Engineer: The target is a sensory transduction regulator from Granulicatella: MTAIIEQIDQLFKEKGLPLERRQAPDGNHIYTGVFSKPDAKPISFNIVIQDAEDIADFQIVYGELAYVTDYAKKPAVLEMLNELNMFKTGYYTAVLAGDGEIFAKCVSRIAKENVFPLYEMLVIGSNMSLALLPEIEKALA
The starting nanobody is: QVQLVESGGGLVQAGGSLRLSCAASGSISNVYLMGWYRQAPGKQRELVAAILFDGKIIYADSVKGRFTLSRDNAKNTVYLQMNSLKPEDTAVYYCNVLRSREYWGQGTQVTVSS

Here is the predicted structure of the unmutated complex.
Amino acid sequence: MTAIIEQIDQLFKEKGLPLERRQAPDGNHIYTGVFSKPDAKPISFNIVIQDAEDIADFQIVYGELAYVTDYAKKPAVLEMLNELNMFKTGYYTAVLAGDGEIFAKCVSRIAKENVFPLYEMLVIGSNMSLALLPEIEKALA
Amino acid sequence: QVQLVESGGGLVQAGGSLRLSCAASGSISNVYLMGWYRQAPGKQRELVAAILFDGKIIYADSVKGRFTLSRDNAKNTVYLQMNSLKPEDTAVYYCNVLRSREYWGQGTQVTVSS
């Protein structure tokens, strides 16, 4: 297990994040979790981190923000997502998947000298995803 | 919301072949990974084969050359072609997909008799 992953495990423990980790077939590490707030639906997310010694690529995905079941709404949804991506998603991109799932993703990298930015991106992404829910609901109404 | 349903398992003689299918209720075209794991009684679940987001396919050493993983994105289906089956391949085979979250199928039994 690399120093980067050991540091991330320790950081998540210190922050009280109960994330489950497993190693993917490519050797990369997957963390899964759920972000919950009392008055909002739970938001599932995953983090995939490259198994690297010095600099690791990572992605964070916040999933199932909505499902668009009416195909006729697709053009309006894409325009709404384009606008959200211009002004509201910051480091993340909100995407409409082929089955109608709306999810948000970021891709970046961290170095062994300081893994704290991964935690910062997780905090940012969780807050961003929560803020997107009412915008998405309004656009789908 | 994605459900995975495995099929194609069964009883087969050693040296025979089976083709497993995993039908997903949602799109599999934008996944980080998808593939098959297996679990024999009293053992931990182990990798069989997985296809990654960049198209790379990884096989367990015990199945290389005998098993082939493929996908049909139009049908949202992943296939595992299992040739030259051995009694050691006997297990419950589980489909696994990581997309926005991780999904597992309920499993399909493969039994290889000598």
């Amino acid at each position: 297990m690399t120093a980067i992953i050991e540091q991330i495990d320790q950081l998540f423990k210190e922050k009280g994040l109960p994330l489950e980790r497993r190693q993917a077939p490519d050797g990369n590490h997957i963390y899964t979790g759920v972000f919950s707030k009392p008055d909002a639906k739970p938001i599932s997310f995953n983090i995939v981190i490259q198994d690297a010694e010095d600099i690791a690529d990572f992605q964070i995905v916040y999933g199932e923000l909505a499902y668009v079941t009416d195909y006729a709404k697709k053009p309006a949804v894409l325009e709404m997502l384009n606008e959200l991506n211009m002004f509201k998603t910051g480091y993340y991109t909100a995407v409409l998947a082929g089955d109608g799932e709306i999810f948000a993703k970021c891709v970046s990298r961290i170095a062994k000298e300081n893994v704290f930015p991964l935690y910062e991106m997780l905090v940012i992404g969780s807050n961003m995803s929560l803020a997107l829910l009412p915008e998405i609901e309004k656009a789908l109404a | 919301q994605v459900q995975l349903v495995e099929s194609g398992g069964g009883l087969v003689q050693a040296g025979g072949s089976l083709r497993l299918s995993c039908a997903a209720s949602g799109s599999i075209s934008n996944v980080y990974l998808m593939g098959w794991y297996r679990q024999a009684p009293g053992k931990q679940r182990e990798l069989v084969a997985a296809i990654l987001f960049d198209g790379k396919i990884i096989y367990a050493d015990s199945v290389k050359g005998r098993f082939t993983l493929s996908r049909d994105n139009a049908k949202n289906t992943v296939y595992l072609q299992m040739n030259s089956l051995k009694p050691e391949d006997t297990a419950v085979y589980y489909c696994n997909v990581l997309r926005s979250r991780e999904y597992w199928g309920q499993g399909t039994q493969v039994t290889v008799s000598s």

Analyst: Every structure and binding effect here is a prediction, presumably a reasonable guess, and none is measured.

Engineer: Numbering each chain sequentially, the first mutant is R99F in the binder's CDR3. How does it fare?

Analyst: It is predicted to bind worse. The backbone hydrogen bond to target N46 survives, but salt bridges to target D99 and E101 give way to contact with target F103. A bulky nonpolar ring probably suits this acidic spot poorly. The start remains the running best.

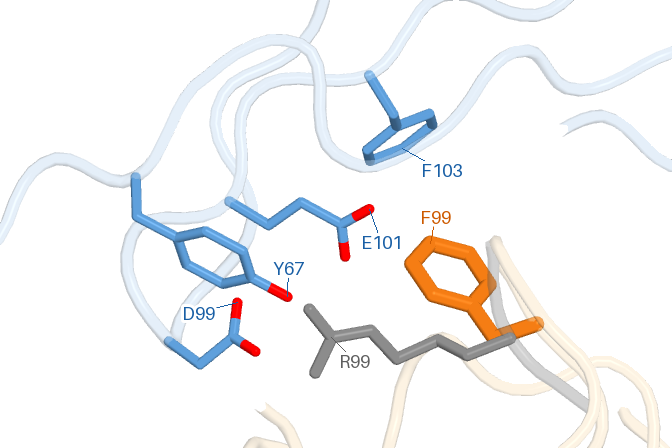
R99F near target Y67, D99, E101 and F103, with the old side chain gray, the new one orange and target residues blue. Here and below, any dashes link polar atoms that lie close in one sampled model; the text follows the consensus of the predictions, so the two can differ.

Engineer: What about I58K in CDR2 with E102G in CDR3?

Analyst: The pair is predicted to diminish binding greatly and is dropped. Binder I58 rests against target P25 and D26, while binder E102 forms a salt bridge with target R22 that glycine cannot make. The mutant cannot be placed reliably, so its contacts are unknown.

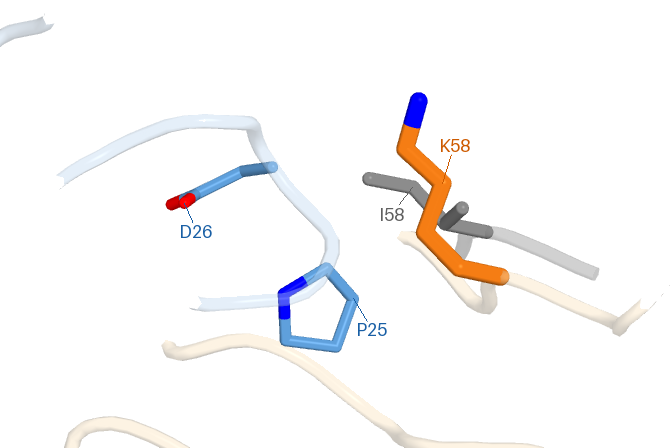
I58K beside target P25 and D26.

Engineer: And R99S with S100M, both in CDR3?

Analyst: This mutant is predicted to bind better and becomes the running best. Binder S99 gives up the salt bridges but keeps the backbone bond to target N46. Binder M100 trades serine's hydrogen bonds for packing across target S44, F45, N46, V61 and G63. In CDR1, S29 and N30 gain hydrogen bonds to target Y67 and E101, respectively. The broader packing may outweigh the lost polar contacts, though neither edit is tested alone.

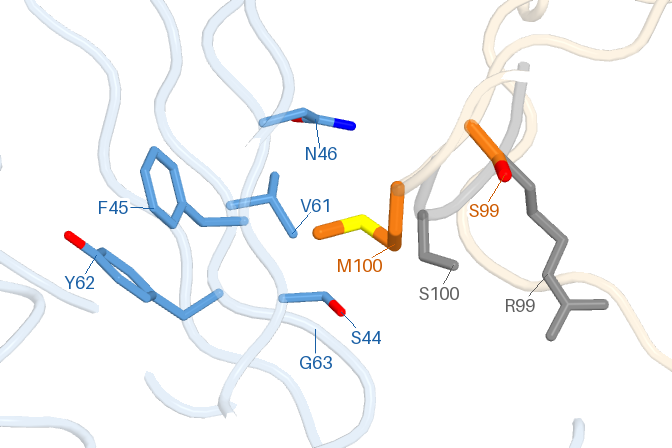
S100M and R99S near target S44, F45, N46, V61 and G63, with the old binder laid onto the new pose.

Engineer: On that background, what do I58A and E102D do?

Analyst: They are predicted to diminish binding sharply, so neither stays. Binder A58 still touches target P25 but no longer reaches D26. Binder D102 keeps the salt bridge to target R22 and meets target T32. The pose shifts, and both new CDR1 hydrogen bonds disappear. Either shortened side chain could be responsible.

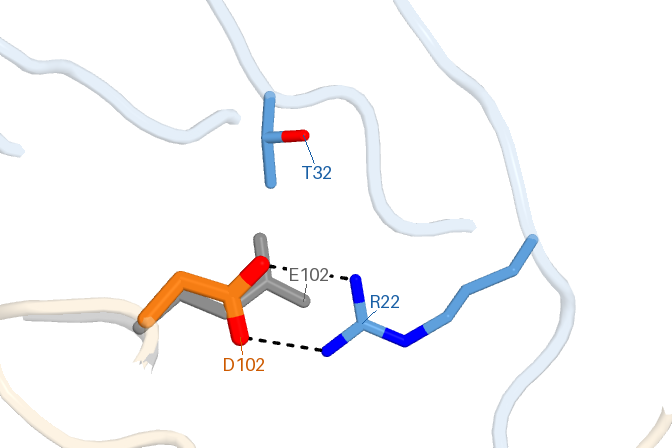
E102D near target R22 and T32, with the old binder laid onto the new pose.

Engineer: How about L33Y in CDR1 with A50L in CDR2?

Analyst: That mutant is predicted to bind far worse and is set aside. Binder L33 only grazes target R22, A24 and P25, and binder A50 grazes the same proline. Enlarging both might crowd it, but there is no dependable pose to show this.

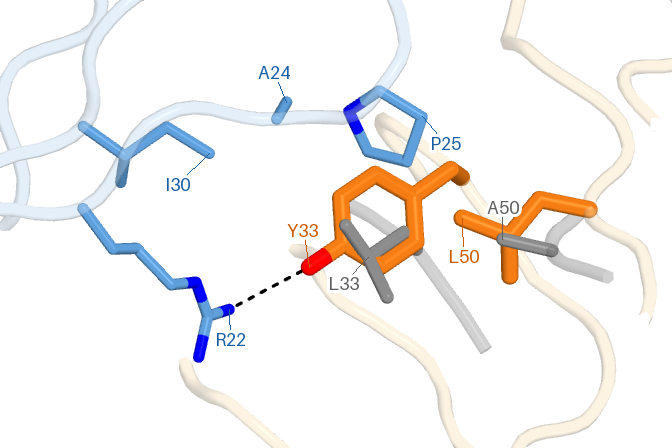
L33Y and A50L near target R22, A24, P25 and I30.

Engineer: What happens with L98F in CDR3?

Analyst: It is predicted to diminish binding, so leucine stays. The leucine lies against target R22 and I30, whereas the ring meets target I30 and V48. Binder Y32 also loses contact with target A24, and binder M100 with target N46, suggesting that the ring disturbs its neighbors.

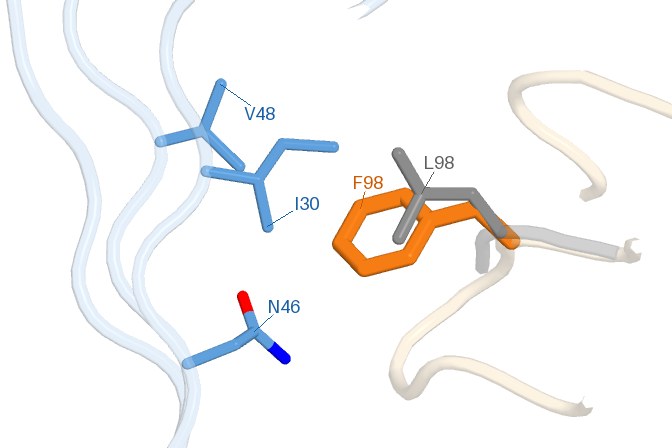
L98F near target I30, N46 and V48, with the old binder laid onto the new pose.

Engineer: And I58W together with N96Q in CDR3?

Analyst: The mutant is predicted to bind worse and is not kept. Binder W58 retains target P25 but loses D26. Binder N96 hydrogen-bonds to target R22, which the longer glutamine only brushes. A new hydrogen bond from binder S29 to target D99 apparently fails to compensate.

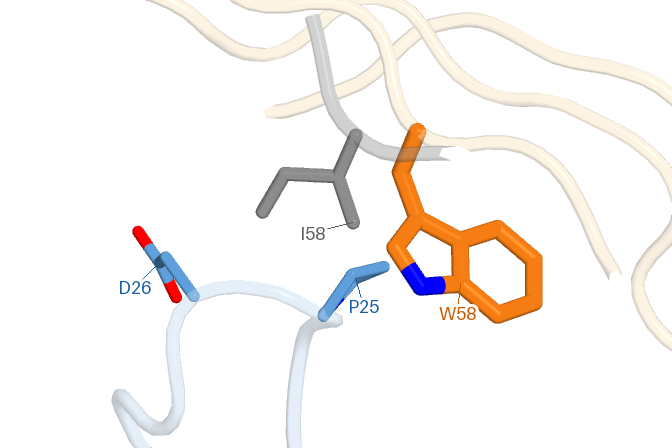
I58W beside target P25 and D26.

Engineer: What do M100E and R101N do in CDR3?

Analyst: They are predicted to diminish binding greatly, leaving the running best unchanged. No trustworthy pose emerges. Glutamate puts a charge where methionine lies against target F45 and V61, and asparagine replaces an arginine that hydrogen-bonds to target S44 and pairs with target E64. A more negative loop plausibly suits this acidic neighborhood poorly.

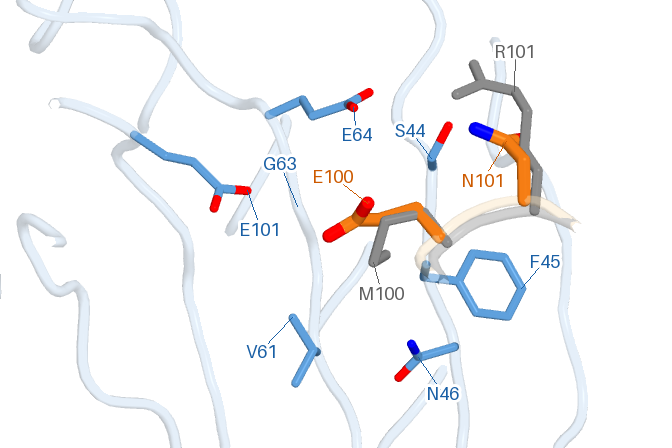
M100E and R101N near target S44, F45, V61, E64 and E101, with the mutant laid onto the earlier design's pose.

Engineer: How does N30F in CDR1 fare?

Analyst: It is predicted to bind worse, so asparagine stays. The hydrogen bond to target E101 is lost, and the ring merely skims target N46 and Q59. Binder S29 also loses its bond to target Y67. The edit seems to give up polar contacts for very little packing.

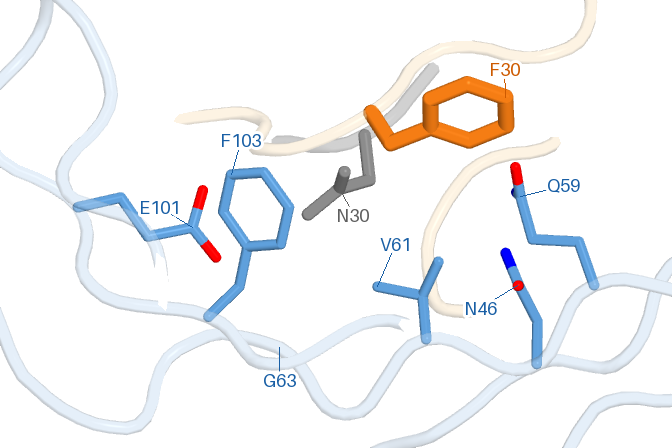
N30F near target N46, Q59, V61, E101 and F103.

Engineer: What about Y32P in CDR1 with R101Q?

Analyst: This mutant is predicted to bind far worse and is discarded. Binder Y32 lies against target A24, D26, I30 and V48 and hydrogen-bonds to D26 and N28, while proline reaches only target I30 and N46. Binder Q101 loses arginine's links to target S44 and E64. The backbone bond from binder S99 to target N46 goes too, so both loops lose anchors despite some new CDR1 contacts.

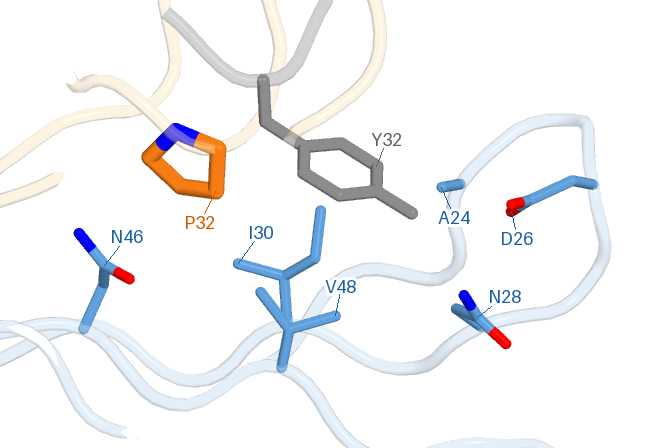
Y32P among target A24, D26, N28, I30, N46 and V48.

Engineer: And N30G with L33I?

Analyst: Together they are predicted to diminish binding severely, and neither carries forward. Glycine removes the side chain that bonds to target E101 and may loosen CDR1, while isoleucine branches closer to the backbone than leucine. With no reliable placement, the cause remains uncertain.

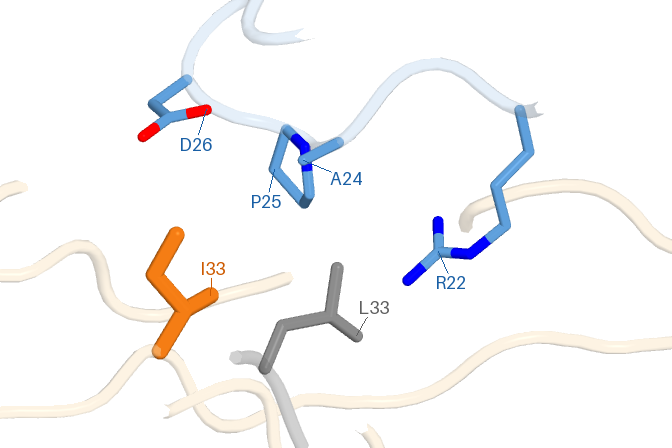
L33I near target R22, A24, P25 and D26.

Engineer: What happens with L33F and S99K?

Analyst: They are predicted to boost binding, and both join the running best. Binder F33 settles against target A24 and P25, which leucine hardly reaches. Binder K99 keeps the backbone bond to target N46 and adds salt bridges to target E64 and E101, plus a hydrogen bond to target Y67. Binder S29 switches from target Y67 to D99. Fuller packing and complementary charge may both contribute.

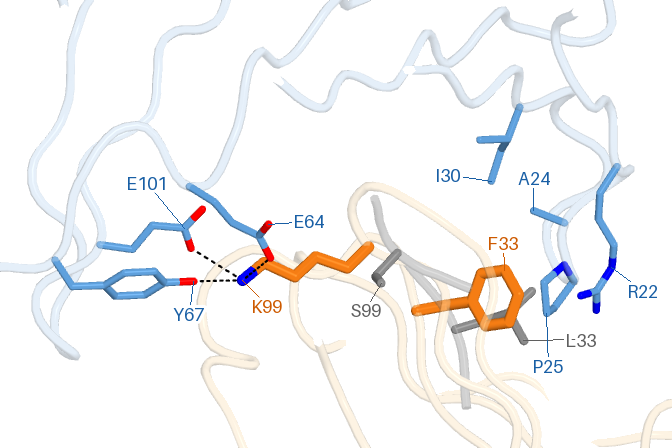
S99K and L33F near target R22, A24, P25, I30, E64, Y67 and E101.

Engineer: How about S27K in CDR1 with L52F in CDR2?

Analyst: Binding is predicted to stay about the same, so the running best stands. Binder K27 still touches target Y67 but lacks serine's hydrogen bonds to target D99 and E101. Binder F52 keeps target D26 and adds P25. The loss and gain may cancel.

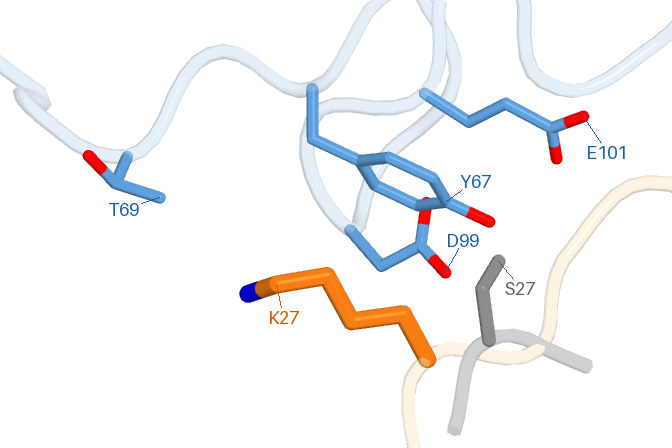
S27K near target Y67, T69, D99 and E101.

Engineer: What do S27T and Y32F do?

Analyst: The mutant is predicted to bind far worse and is dropped. Phenylalanine lacks the hydroxyl that presumably lets binder Y32 bond to target D26 and N28. Threonine adds a methyl where binder S27 bonds to target D99 and E101. Either could matter, and the pose is too uncertain to tell.

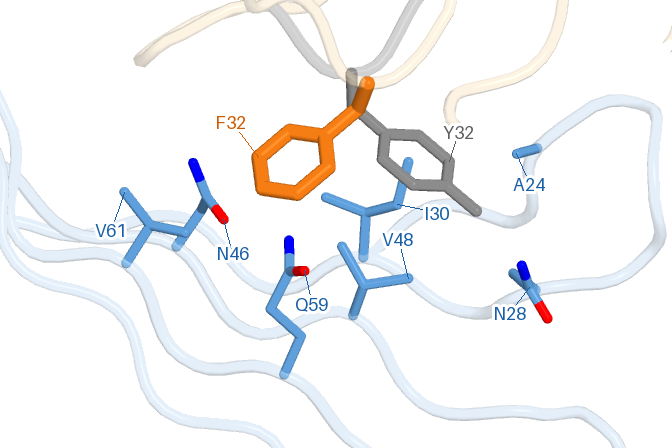
Y32F among target A24, N28, I30, N46 and V48.

Engineer: And E102D by itself?

Analyst: It is predicted to boost binding and is kept. Like glutamate, aspartate lies against target R22 and forms a salt bridge with it. Binder S29 loses its backbone bond to target D99, and binder K99 its bond to target Y67, so the contacts do not explain the gain. The result points toward I58A as the problem in the earlier pair, although the background differs.

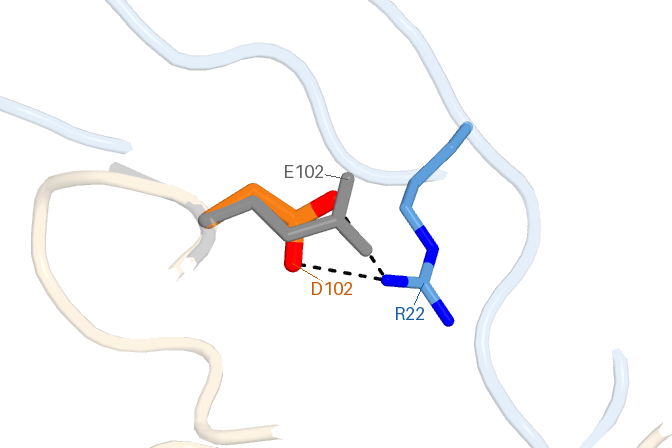
E102D beside target R22.

Engineer: Which design is best overall?

Analyst: The one carrying L33F, R99K, S100M and E102D, which is predicted to bind far better than the start and has a confidently modelled interface: QVQLVESGGGLVQAGGSLRLSCAASGSISNVYFMGWYRQAPGKQRELVAAILFDGKIIYADSVKGRFTLSRDNAKNTVYLQMNSLKPEDTAVYYCNVLKMRDYWGQGTQVTVSS

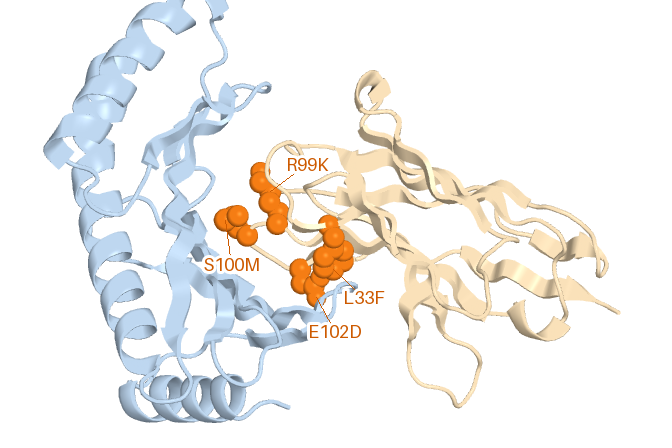
The final complex, with the target pale blue, the binder pale orange and side chains that differ from the start as orange spheres.

Engineer: What does this target want from a binder?

Analyst: The predictions favor polar partners for its charged residues, with well-sized packing groups between them. In CDR3, that means positive K99 facing target E64 and E101, its backbone bonded to target N46, and flexible, nonpolar M100 over target F45 and V61. Target R22 is met by the binder's short, acidic D102 and by hydrogen bonds from binder Y37 and N96.

In CDR1, they favor small polar S27, S29 and N30 toward target D99 and E101, and aromatic Y32 and F33 along the target stretch from A24 to I30, with binder I58 covering target P25 and D26.

They disfavor phenylalanine at binder positions 30, 98 and 99. Replacing binder Y32, I58 or R101, or making binder position 100 acidic, also looks risky, but that evidence comes from paired edits, as does the support for binder F33, K99 and M100.